Scientist: A methionine sits in a loop of this SCP domain-containing protein from Planctomycetia, with an antibody Fv modelled around it.

The target sequence is: MSPCALVSLLLPCTVLSLPTPADEDTQFYLRLTEMEIVRCTNEERIRYGLSPLKVDLQLVESARDHGSWMAGRQTLQHTSAMVGENIAMGQATAAEAVRDWMNSPGHRANILNGTYTRIGVAAYVAPNGTIYWCQQFLY

The starting Fv is: VH: EVKLQESGGGLVQPGGSMKLSCVASGFTISDFFLSWVRQSPEKGLEWVAEIKIKFDNYATHYAESVKGKFIISRDDSKSRLYLQMNSLRAEDTGIYYCVLFNKNKLEEIYWGQGTSVTVSS VL: DIQLTQSPAFMAASPGEKVTITCSVSSSKVRYALHWYQQKSETSPKPWIYGTSNLISGVPVRFSGSGSGTSYSLTISSMEAEDAATYYCQQLLSYPRTFGGGTKLEIK

Co-folded model of the target and the binder:
């Protein structure tokens, strides 16, 4: 849990998009829910002695494209792209989605895969109110 | 050790039908996307069809050149992949490989040894 | 459809030479889904490099892969006779899955 008030005061809307080098820039571009997926995922990895995953901007674009497709079609289905992938629907929060993935052996194996170094995430609300969740992994 | 073995190829007349089979051993295929790829001197390597996993309702995708003619299917309980080929033409001649991709472990890409299909009158 | 164009179609190299094989792609998004295969006569293609730059287990370290955007390469730092083969690139980003036309590499 991090203090939110300072960030809000320092970054007017026009300055919020300032990039920084490498994958740290992606934290600025992430939505709050996406940041929570990454945070919860990396907390699990650290608990199991693994390095945290770095956000990869291309994977975020991929996860967003797929998440929006799932929400728009109201369909839970893996992307055609050959990336490591966990998907879910119906959870109300990022923490709940990550907890459910950790309670599923196949999904947990992706989160705890020691050969992955990169992550991309997304969440989208479907017309019926259901939230579709997506995380993708690469080496 | 993962092993893949195709069977069912051979000589067939134009307009005929043939069913290819691929059996996997040494792992559970239920987590793999399964596909067929063919190879000929004229076209090189050409992806033919793919079938997703149970979670994806076994969704299928086909190359445009075979849509309506070929049917891919899988039987996870028998560790088998099939390709029913109908209305065969000379352009369908080639070596057919089964190819498996694991979305949970991206280095797990497996190719069979291939089975030869010749469409000739 | 994502088109993959390999160059050169054919090349020969002496032992010890550096070899570079190129795959040009019609989509800038394929980087993480760009794979390489090695095929020798009378055998099936073997996975060689996955995700542009990751060597499949058992591939000699003289091989490397690189690239981004629309241009990707397979490099052999020092050619050996056993490296003579046909090399193919493939994209696994979208349907239809597509392959390059191959590069036949021979030893001089």
């Amino acid at each position: 849990m991090s203090p939110c008030a300072l960030v809000s005061l320092l970054l007017p809307c026009t300055v919020l998009s300032l990039p920084t080098p490498a994958d740290e820039d992606t934290q600025f571009y992430l939505r709050l829910t996406e940041m929570e997926i990454v945070r919860c995922t990396n907390e699990e990895r650290i608990r199991y002695g693994l390095s945290p995953l770095k956000v990869d901007l291309q994977l975020v674009e991929s996860a967003r494209d797929h998440g929006s497709w799932m929400a728009g079609r109201q369909t839970l289905q893996h992307t055609s792209a050959m990336v490591g992938e966990n998907i879910a629907m119906g959870q109300a929060t990022a923490a709940e989605a990550v907890r459910d993935w950790m309670n599923s052996p196949g999904h947990r194996a992706n989160i705890l895969n020691g050969t992955y170094t990169r992550i991309g995430v997304a969440a989208y609300v479907a017309p019926n109110g259901t939230i579709y969740w997506c995380q993708q992994f690469l080496y | 050790e993962v092993k893949l073995q195709e069977s069912g190829g051979g000589l067939v007349q134009p307009g005929g039908s043939m069913k290819l089979s691929c059996v996997a051993s040494g792992f559970t295929i239920s987590d793999f996307f399964l596909s067929w790829v063919r190879q000929s001197p004229e076209k090189g390597l050409e992806w033919v069809a793919e079938i997703k996993i149970k979670f994806d309702n076994y969704a299928t995708h086909y190359a445009e050149s075979v849509k309506g003619k070929f049917i891919i299917s899988r039987d996870d309980s028998k560790s088998r992949l099939y390709l029913q080929m109908n209305s065969l033409r000379a352009e369908d001649t080639g070596i057919y490989y089964c190819v498996l991709f694991n979305k949970n472990k991206l280095e797990e890409i497996y190719w069979g040894q291939g089975t030869s299909v010749t469409v000739s009158s | 459809d994502i088109q993959l164009t390999q160059s050169p179609a054919f090349m020969a190299a002496s032992p010890g030479e550096k070899v570079t094989i190129t795959c040009s792609v019609s989509s800038s998004k394929v980087r993480y889904a760009l794979h390489w295969y090695q095929q020798k006569s009378e055998t099936s293609p073997k996975p060689w490099i996955y995700g542009t730059s990751n060597l499949i287990s058992g591939v000699p370290v003289r091989f490397s892969g690189s690239g981004s955007g629309t241009s990707y390469s397979l490099t052999i730092s020092s050619m050996e006779a056993e490296d003579a083969a046909t090399y193919y690139c493939q994209q696994l980003l979208s349907y239809p899955r597509t392959f390059g036309g191959g590069t036949k590499l021979e030893i001089k």

What does the antibody touch, numbering sequentially along each chain?

Colleague: The structures are modelled, and every verdict on binding is a prediction drawn from them, with nothing measured. That methionine, target M82, meets heavy F101, K103 and L106 and light L92. Heavy CDR-H2 lies against target H78, while light Y32 and Y50 reach target L138 and Y139.

Scientist: What does heavy K52I + light L93Y do?

Colleague: It ranks worse than the start, which remains the current lead. Heavy K52 in CDR-H2 hydrogen-bonds to the target H78 backbone, which an isoleucine side chain cannot do. Light L93 in CDR-L3 bonds to target S80 and A81 through its backbone. The variant has no reliable pose, so neither mutation can be singled out.

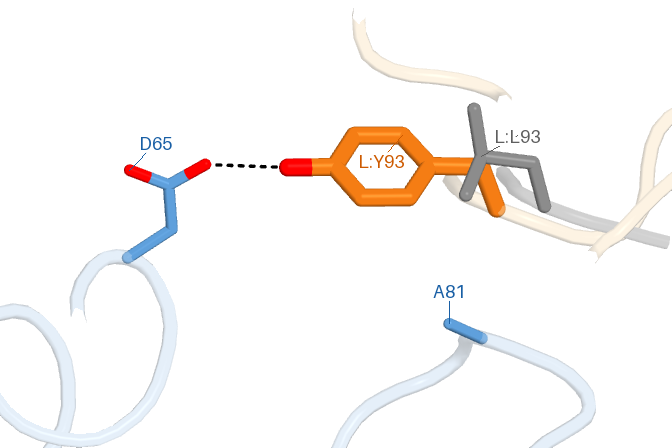
Light L93Y near target D65 and A81, with the old side chain gray, the new one orange and target residues blue. These views use one predicted model apiece and draw its polar contacts as dashes; a bond that most other predictions lack is treated as absent in the text.

Scientist: And heavy D56Y + light K29Q?

Colleague: That pair is strongly disfavored by the calculation. Heavy D56 in CDR-H2 rests against target Q77 and H78 and bonds to the H78 backbone, whereas light K29 in CDR-L1 has no stable contact. A bulky tyrosine may fit poorly there, but the new pose is too uncertain to tell.

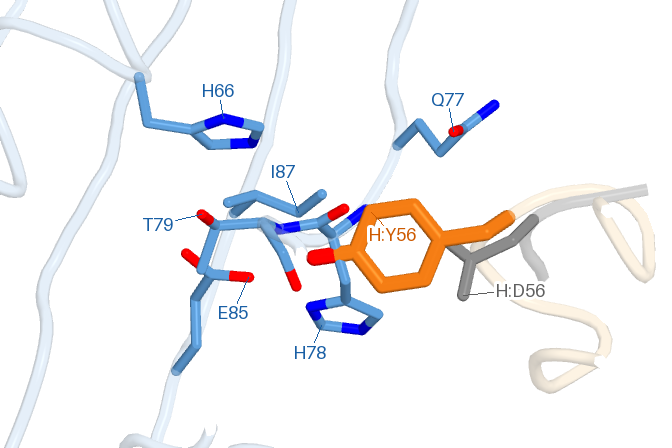
Heavy D56Y, laid onto the earlier design's pose, near target Q77, H78 and T79.

Scientist: What about heavy K52L + I53A?

Colleague: It scores below the current lead. Leucine cannot make the lysine's bond to target H78, and alanine trims a CDR-H2 neighbor that only grazes H78. Without a dependable pose, the cause stays open.

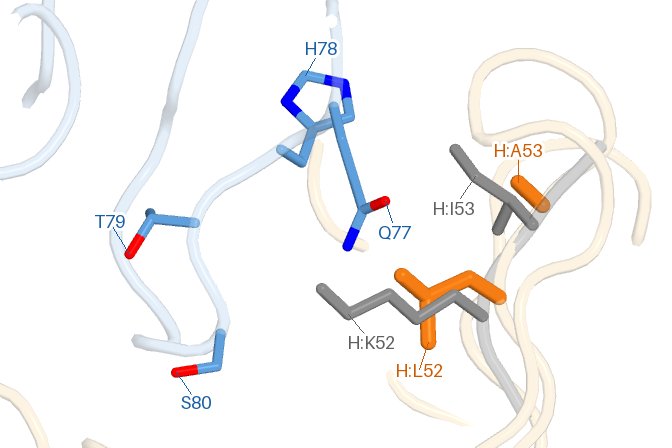
Heavy K52L + I53A beside target Q77, H78, T79 and S80.

Scientist: How does heavy F33W + heavy K52I + light Y32H fare?

Colleague: It is predicted to be beneficial and becomes the current lead. In CDR-H1, heavy F33 only skims the target loop, while the larger tryptophan settles against H78, S80 and M82. Heavy I52 gives up the H78 bond, so that bond appears dispensable here. Light H32 in CDR-L1 keeps the contact with target L138. Elsewhere, light R31 gains a salt bridge to target D56, and heavy F101 eases off M82. Better filling by tryptophan is a plausible reason, though the mutations share the credit.

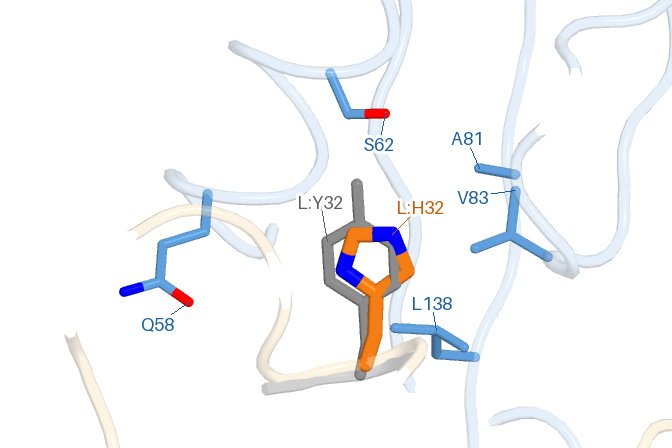
Light Y32H among target Q58, S62, V83 and L138.

Scientist: What happens with heavy F55L + K103Y?

Colleague: It ranks far worse, with no trustworthy pose. Heavy F55 in CDR-H2 covers target L76, H78 and I87. Heavy K103 in CDR-H3 bonds to the backbone of target T79, A81 and V83 and forms a salt bridge with E85. Leucine offers less surface and tyrosine lacks the charge, so either could be costly.

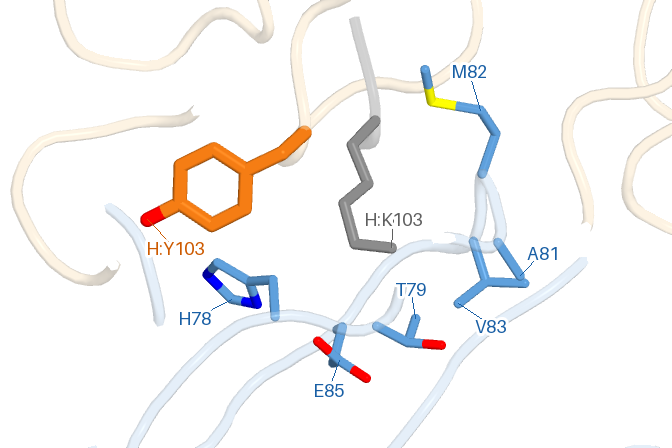
Heavy K103Y beside target H78, T79, A81, V83 and E85.

Scientist: And heavy T28D + F101S?

Colleague: This step is expected to help, and both mutations carry forward. Heavy position 28 in CDR-H1 makes no lasting contact with either side chain, and position 101 in CDR-H3 just brushes target M82 before and after. Heavy D56 adds a bond to target H78, and packing on target V83 passes from heavy L106 to K103. The mutated residues' own contacts don't explain the gain.

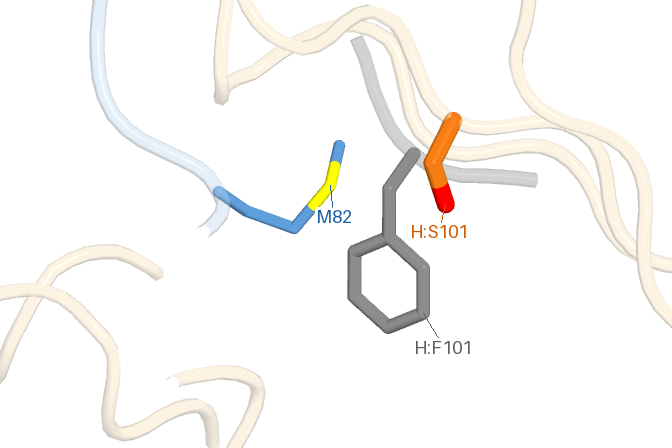
Heavy F101S next to target M82.

Scientist: What comes of heavy I109M + light R31I?

Colleague: The calculation favors it, making it the current lead. Heavy position 109 in CDR-H3 stays off the target. In CDR-L1, light I31 abandons the arginine's salt bridge to target D56 and hydrogen bond to Q58, while light H32 now leans on Q58. A salt bridge from light K29 to target D65 also goes, as does heavy D56's added bond. Exposed salt bridges often contribute little because water competes for the charges, but the source of the improvement is unclear.

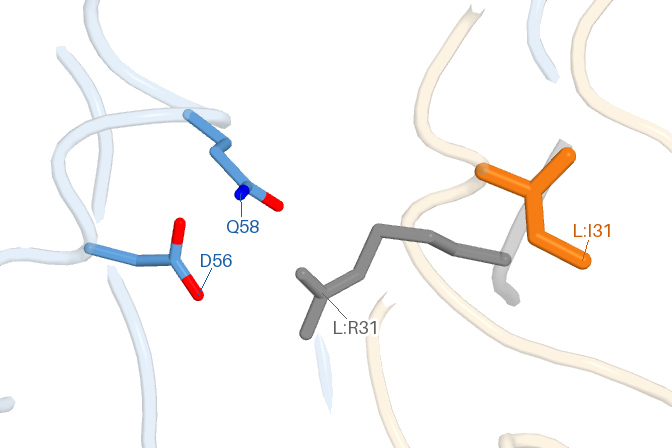
Light R31I near target D56 and Q58.

Scientist: How about light H32F + L93Y?

Colleague: It is predicted to be neutral, so the current lead stands. Light H32 touches target Q58 and L138 and has a backbone bond to R118. Phenylalanine loses that bond but extends to L59 and S62 on the target helix. Light position 93 hardly meets S80 and A81 as either residue.

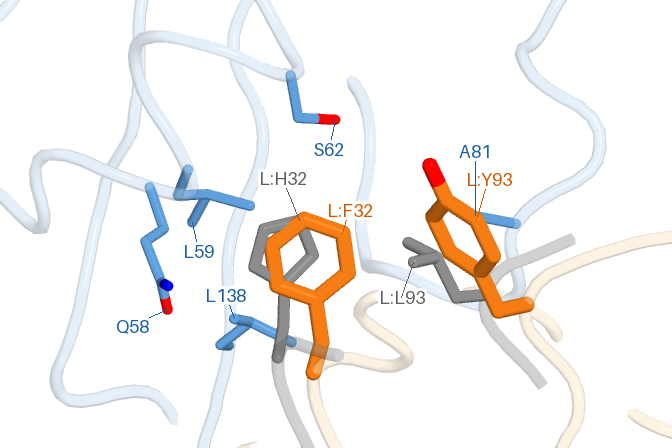
Light H32F + L93Y with target Q58, L59, S62, A81 and L138.

Scientist: And light H32F + Y50F?

Colleague: That scores above the current lead and replaces it. Light F32 again spreads over target Q58, L59, S62 and L138. Light F50, a framework residue, sheds the hydroxyl, keeps target Y139 and adds T115. Less polar rings may suit these largely nonpolar contacts. Comparison with the previous step points toward Y50F, although it may need F32, or L93Y may have masked a benefit.

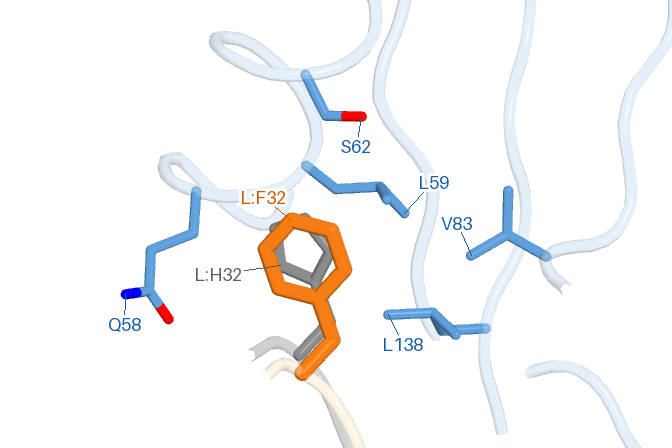
Light H32F against target Q58, L59, S62 and L138.

Scientist: What does light G51L + L93A give?

Colleague: It is expected to hurt considerably. Light G51 in CDR-L2 scarcely touches target Y139, whereas leucine presses on L138 and Y139, and light A93 makes a backbone bond to S80. However, light F50 loses target T115. The added bulk may displace its neighbor, so more contacts need not mean a better fit.

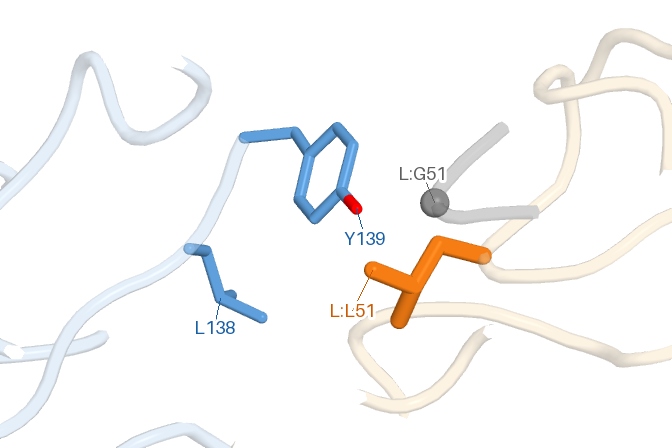
Light G51L beside target L138 and Y139.

Scientist: What about heavy K103F + light G51W?

Colleague: It ranks far below the current lead. Heavy F103 retains only packing on target H78, forfeiting the backbone bonds and the E85 salt bridge. Light W51 reaches target M82, V83, L138 and Y139, but light F50 loses T115 and heavy W33 loses S80. Both the missing charge and crowding are plausible causes.

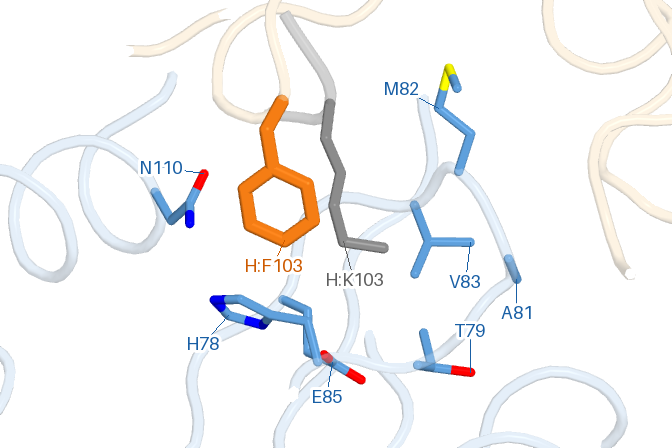
Heavy K103F among target H78, T79, A81, M82, V83 and E85.

Scientist: And heavy W33L + light G51L?

Colleague: The pair is predicted to be strongly deleterious and yields no credible pose. Leucine replaces the broad heavy-chain ring on target S80 and M82, and light position 51 again gains bulk beside Y139. Every enlargement of that glycine accompanies a large drop, though always with another mutation.

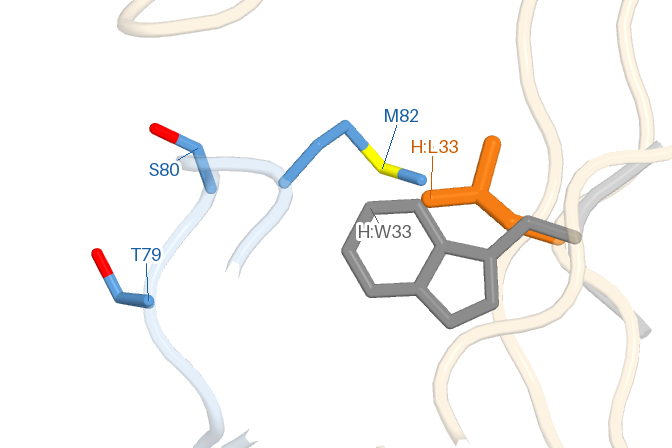
Heavy W33L near target T79, S80 and M82.

Scientist: How does heavy N104K + light Y95H come out?

Colleague: It scores far below the current lead. Heavy N104 in CDR-H3 bonds to target N110 and the E85 backbone, and through its own backbone to Y116. Lysine merely rests on G106 and N110, and heavy K103 loses its salt bridge. In CDR-L3, light H95 largely lets go of target S80, which tyrosine covers. A short amide that both donates and accepts hydrogen bonds probably suits heavy 104 better, but the light mutation may contribute.

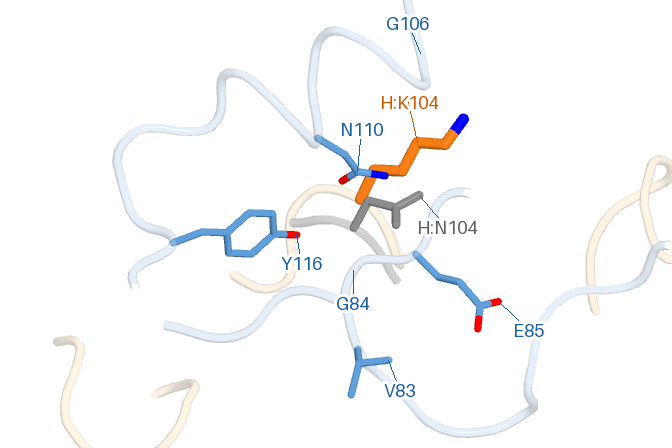
Heavy N104K near target E85, G106, N110 and Y116.

Scientist: What of heavy F55L + heavy D56L + light L93K?

Colleague: The calculation heavily disfavors it. Heavy L55 no longer holds target L76, H78 and I87. Heavy L56 lies against Q77 and H78 without the aspartate's backbone bond, and light K93 stays marginal at S80 and A81. Uncovering that hydrophobic patch is a likely cost.

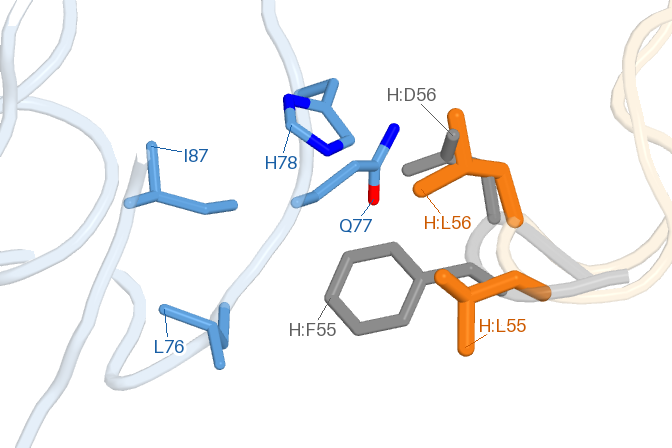
Heavy F55L + D56L beside target L76, Q77, H78 and I87.

Scientist: And heavy E50D + K103R?

Colleague: It ranks much worse. Heavy D50 in CDR-H2 loses a faint contact with target M82. Heavy R103 keeps the backbone bonds and salt bridge, though it stops packing on E85, and light F50 slips off T115. Those changes hardly explain so large a drop. Arginine's broader tip may fit poorly, or the shorter aspartate may unsettle the antibody.

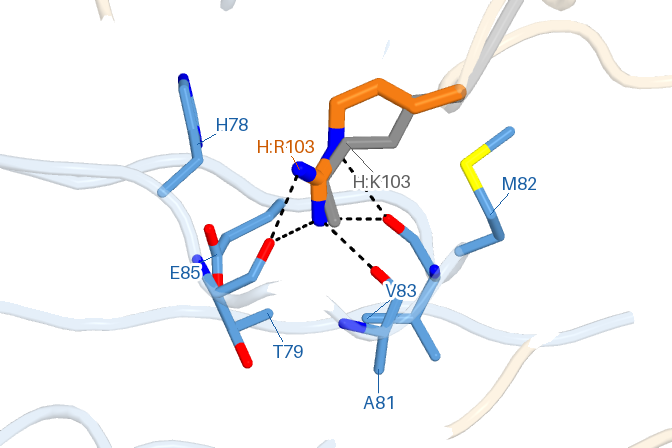
Heavy K103R among target H78, T79, A81, V83 and E85.

Scientist: What does heavy D56S + light V30Y do?

Colleague: It scores about level with the current lead, which is kept. Heavy S56 loses hold of target H78. In CDR-L1, light V30 only grazes target Q58, while tyrosine lies along E61, S62 and D65, bonding to D65 and the E61 backbone. Light K29 also regains its salt bridge. Gains and losses may cancel, or neither may matter much.

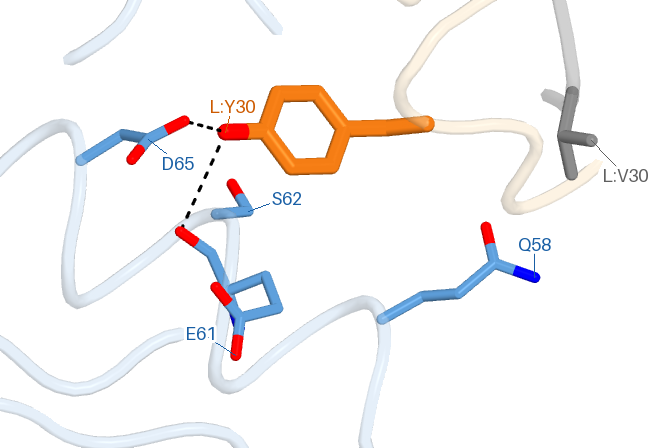
Light V30Y, with the old binder laid onto the new pose, near target Q58, E61, S62 and D65.

Scientist: And heavy F55L + light N54G?

Colleague: That is expected to hurt badly. Heavy L55 only skims target L76, H78 and I87, and heavy N104 loses its bonds to the E85 backbone and Y116. Light N54 in CDR-L2 has little contact to lose at target T115 and Y139. Every variant with F55L falls sharply, suggesting the ring matters, although it never changes alone.

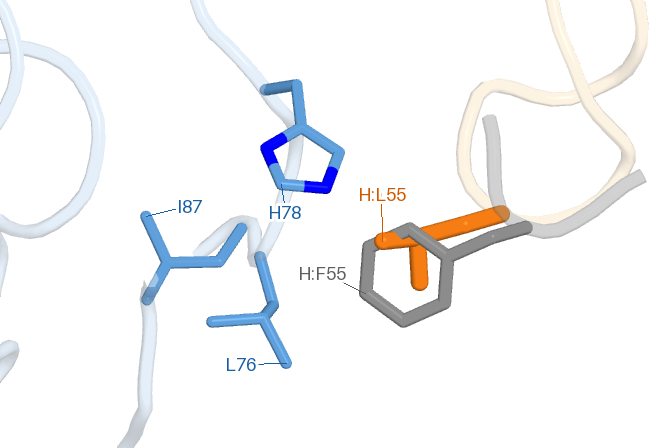
Heavy F55L against target L76, H78 and I87.

Scientist: Which design is best overall?

Colleague: The lead from the light H32F + Y50F step, which ranks far above the start and has a confidently predicted interface. Relative to the start, it carries heavy T28D + F33W + K52I + F101S + I109M and light R31I + Y32F + Y50F.

Its sequence is: VH: EVKLQESGGGLVQPGGSMKLSCVASGFDISDFWLSWVRQSPEKGLEWVAEIIIKFDNYATHYAESVKGKFIISRDDSKSRLYLQMNSLRAEDTGIYYCVLSNKNKLEEMYWGQGTSVTVSS VL: DIQLTQSPAFMAASPGEKVTITCSVSSSKVIFALHWYQQKSETSPKPWIFGTSNLISGVPVRFSGSGSGTSYSLTISSMEAEDAATYYCQQLLSYPRTFGGGTKLEIK

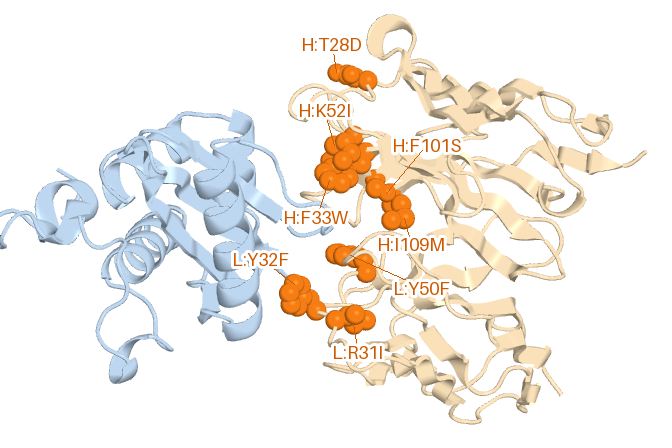
The final complex, with the target pale blue, the binder pale orange and side chains that differ from the start as orange spheres.

Scientist: So what does this target want from a binder?

Colleague: The predictions favor lysine at heavy 103, bonding to the target loop's backbone and E85, with asparagine at heavy 104 meeting N110. Aromatic rings surround them: heavy W33 on target S80 and M82, heavy F55 on L76, H78 and I87, light F32 between the helix and L138, light F50 on T115 and Y139, and light Y95 on S80. Heavy L106 and light L92 add nonpolar packing on M82, while heavy D56 and light R97 bond to the loop's backbone. Light 31 needs no charge.

The calculation disfavors variants that replace heavy K103, even with arginine, change heavy N104 to lysine, shrink heavy W33 or F55, or enlarge light G51. Since the mutations come in groups, each of those preferences remains an inference.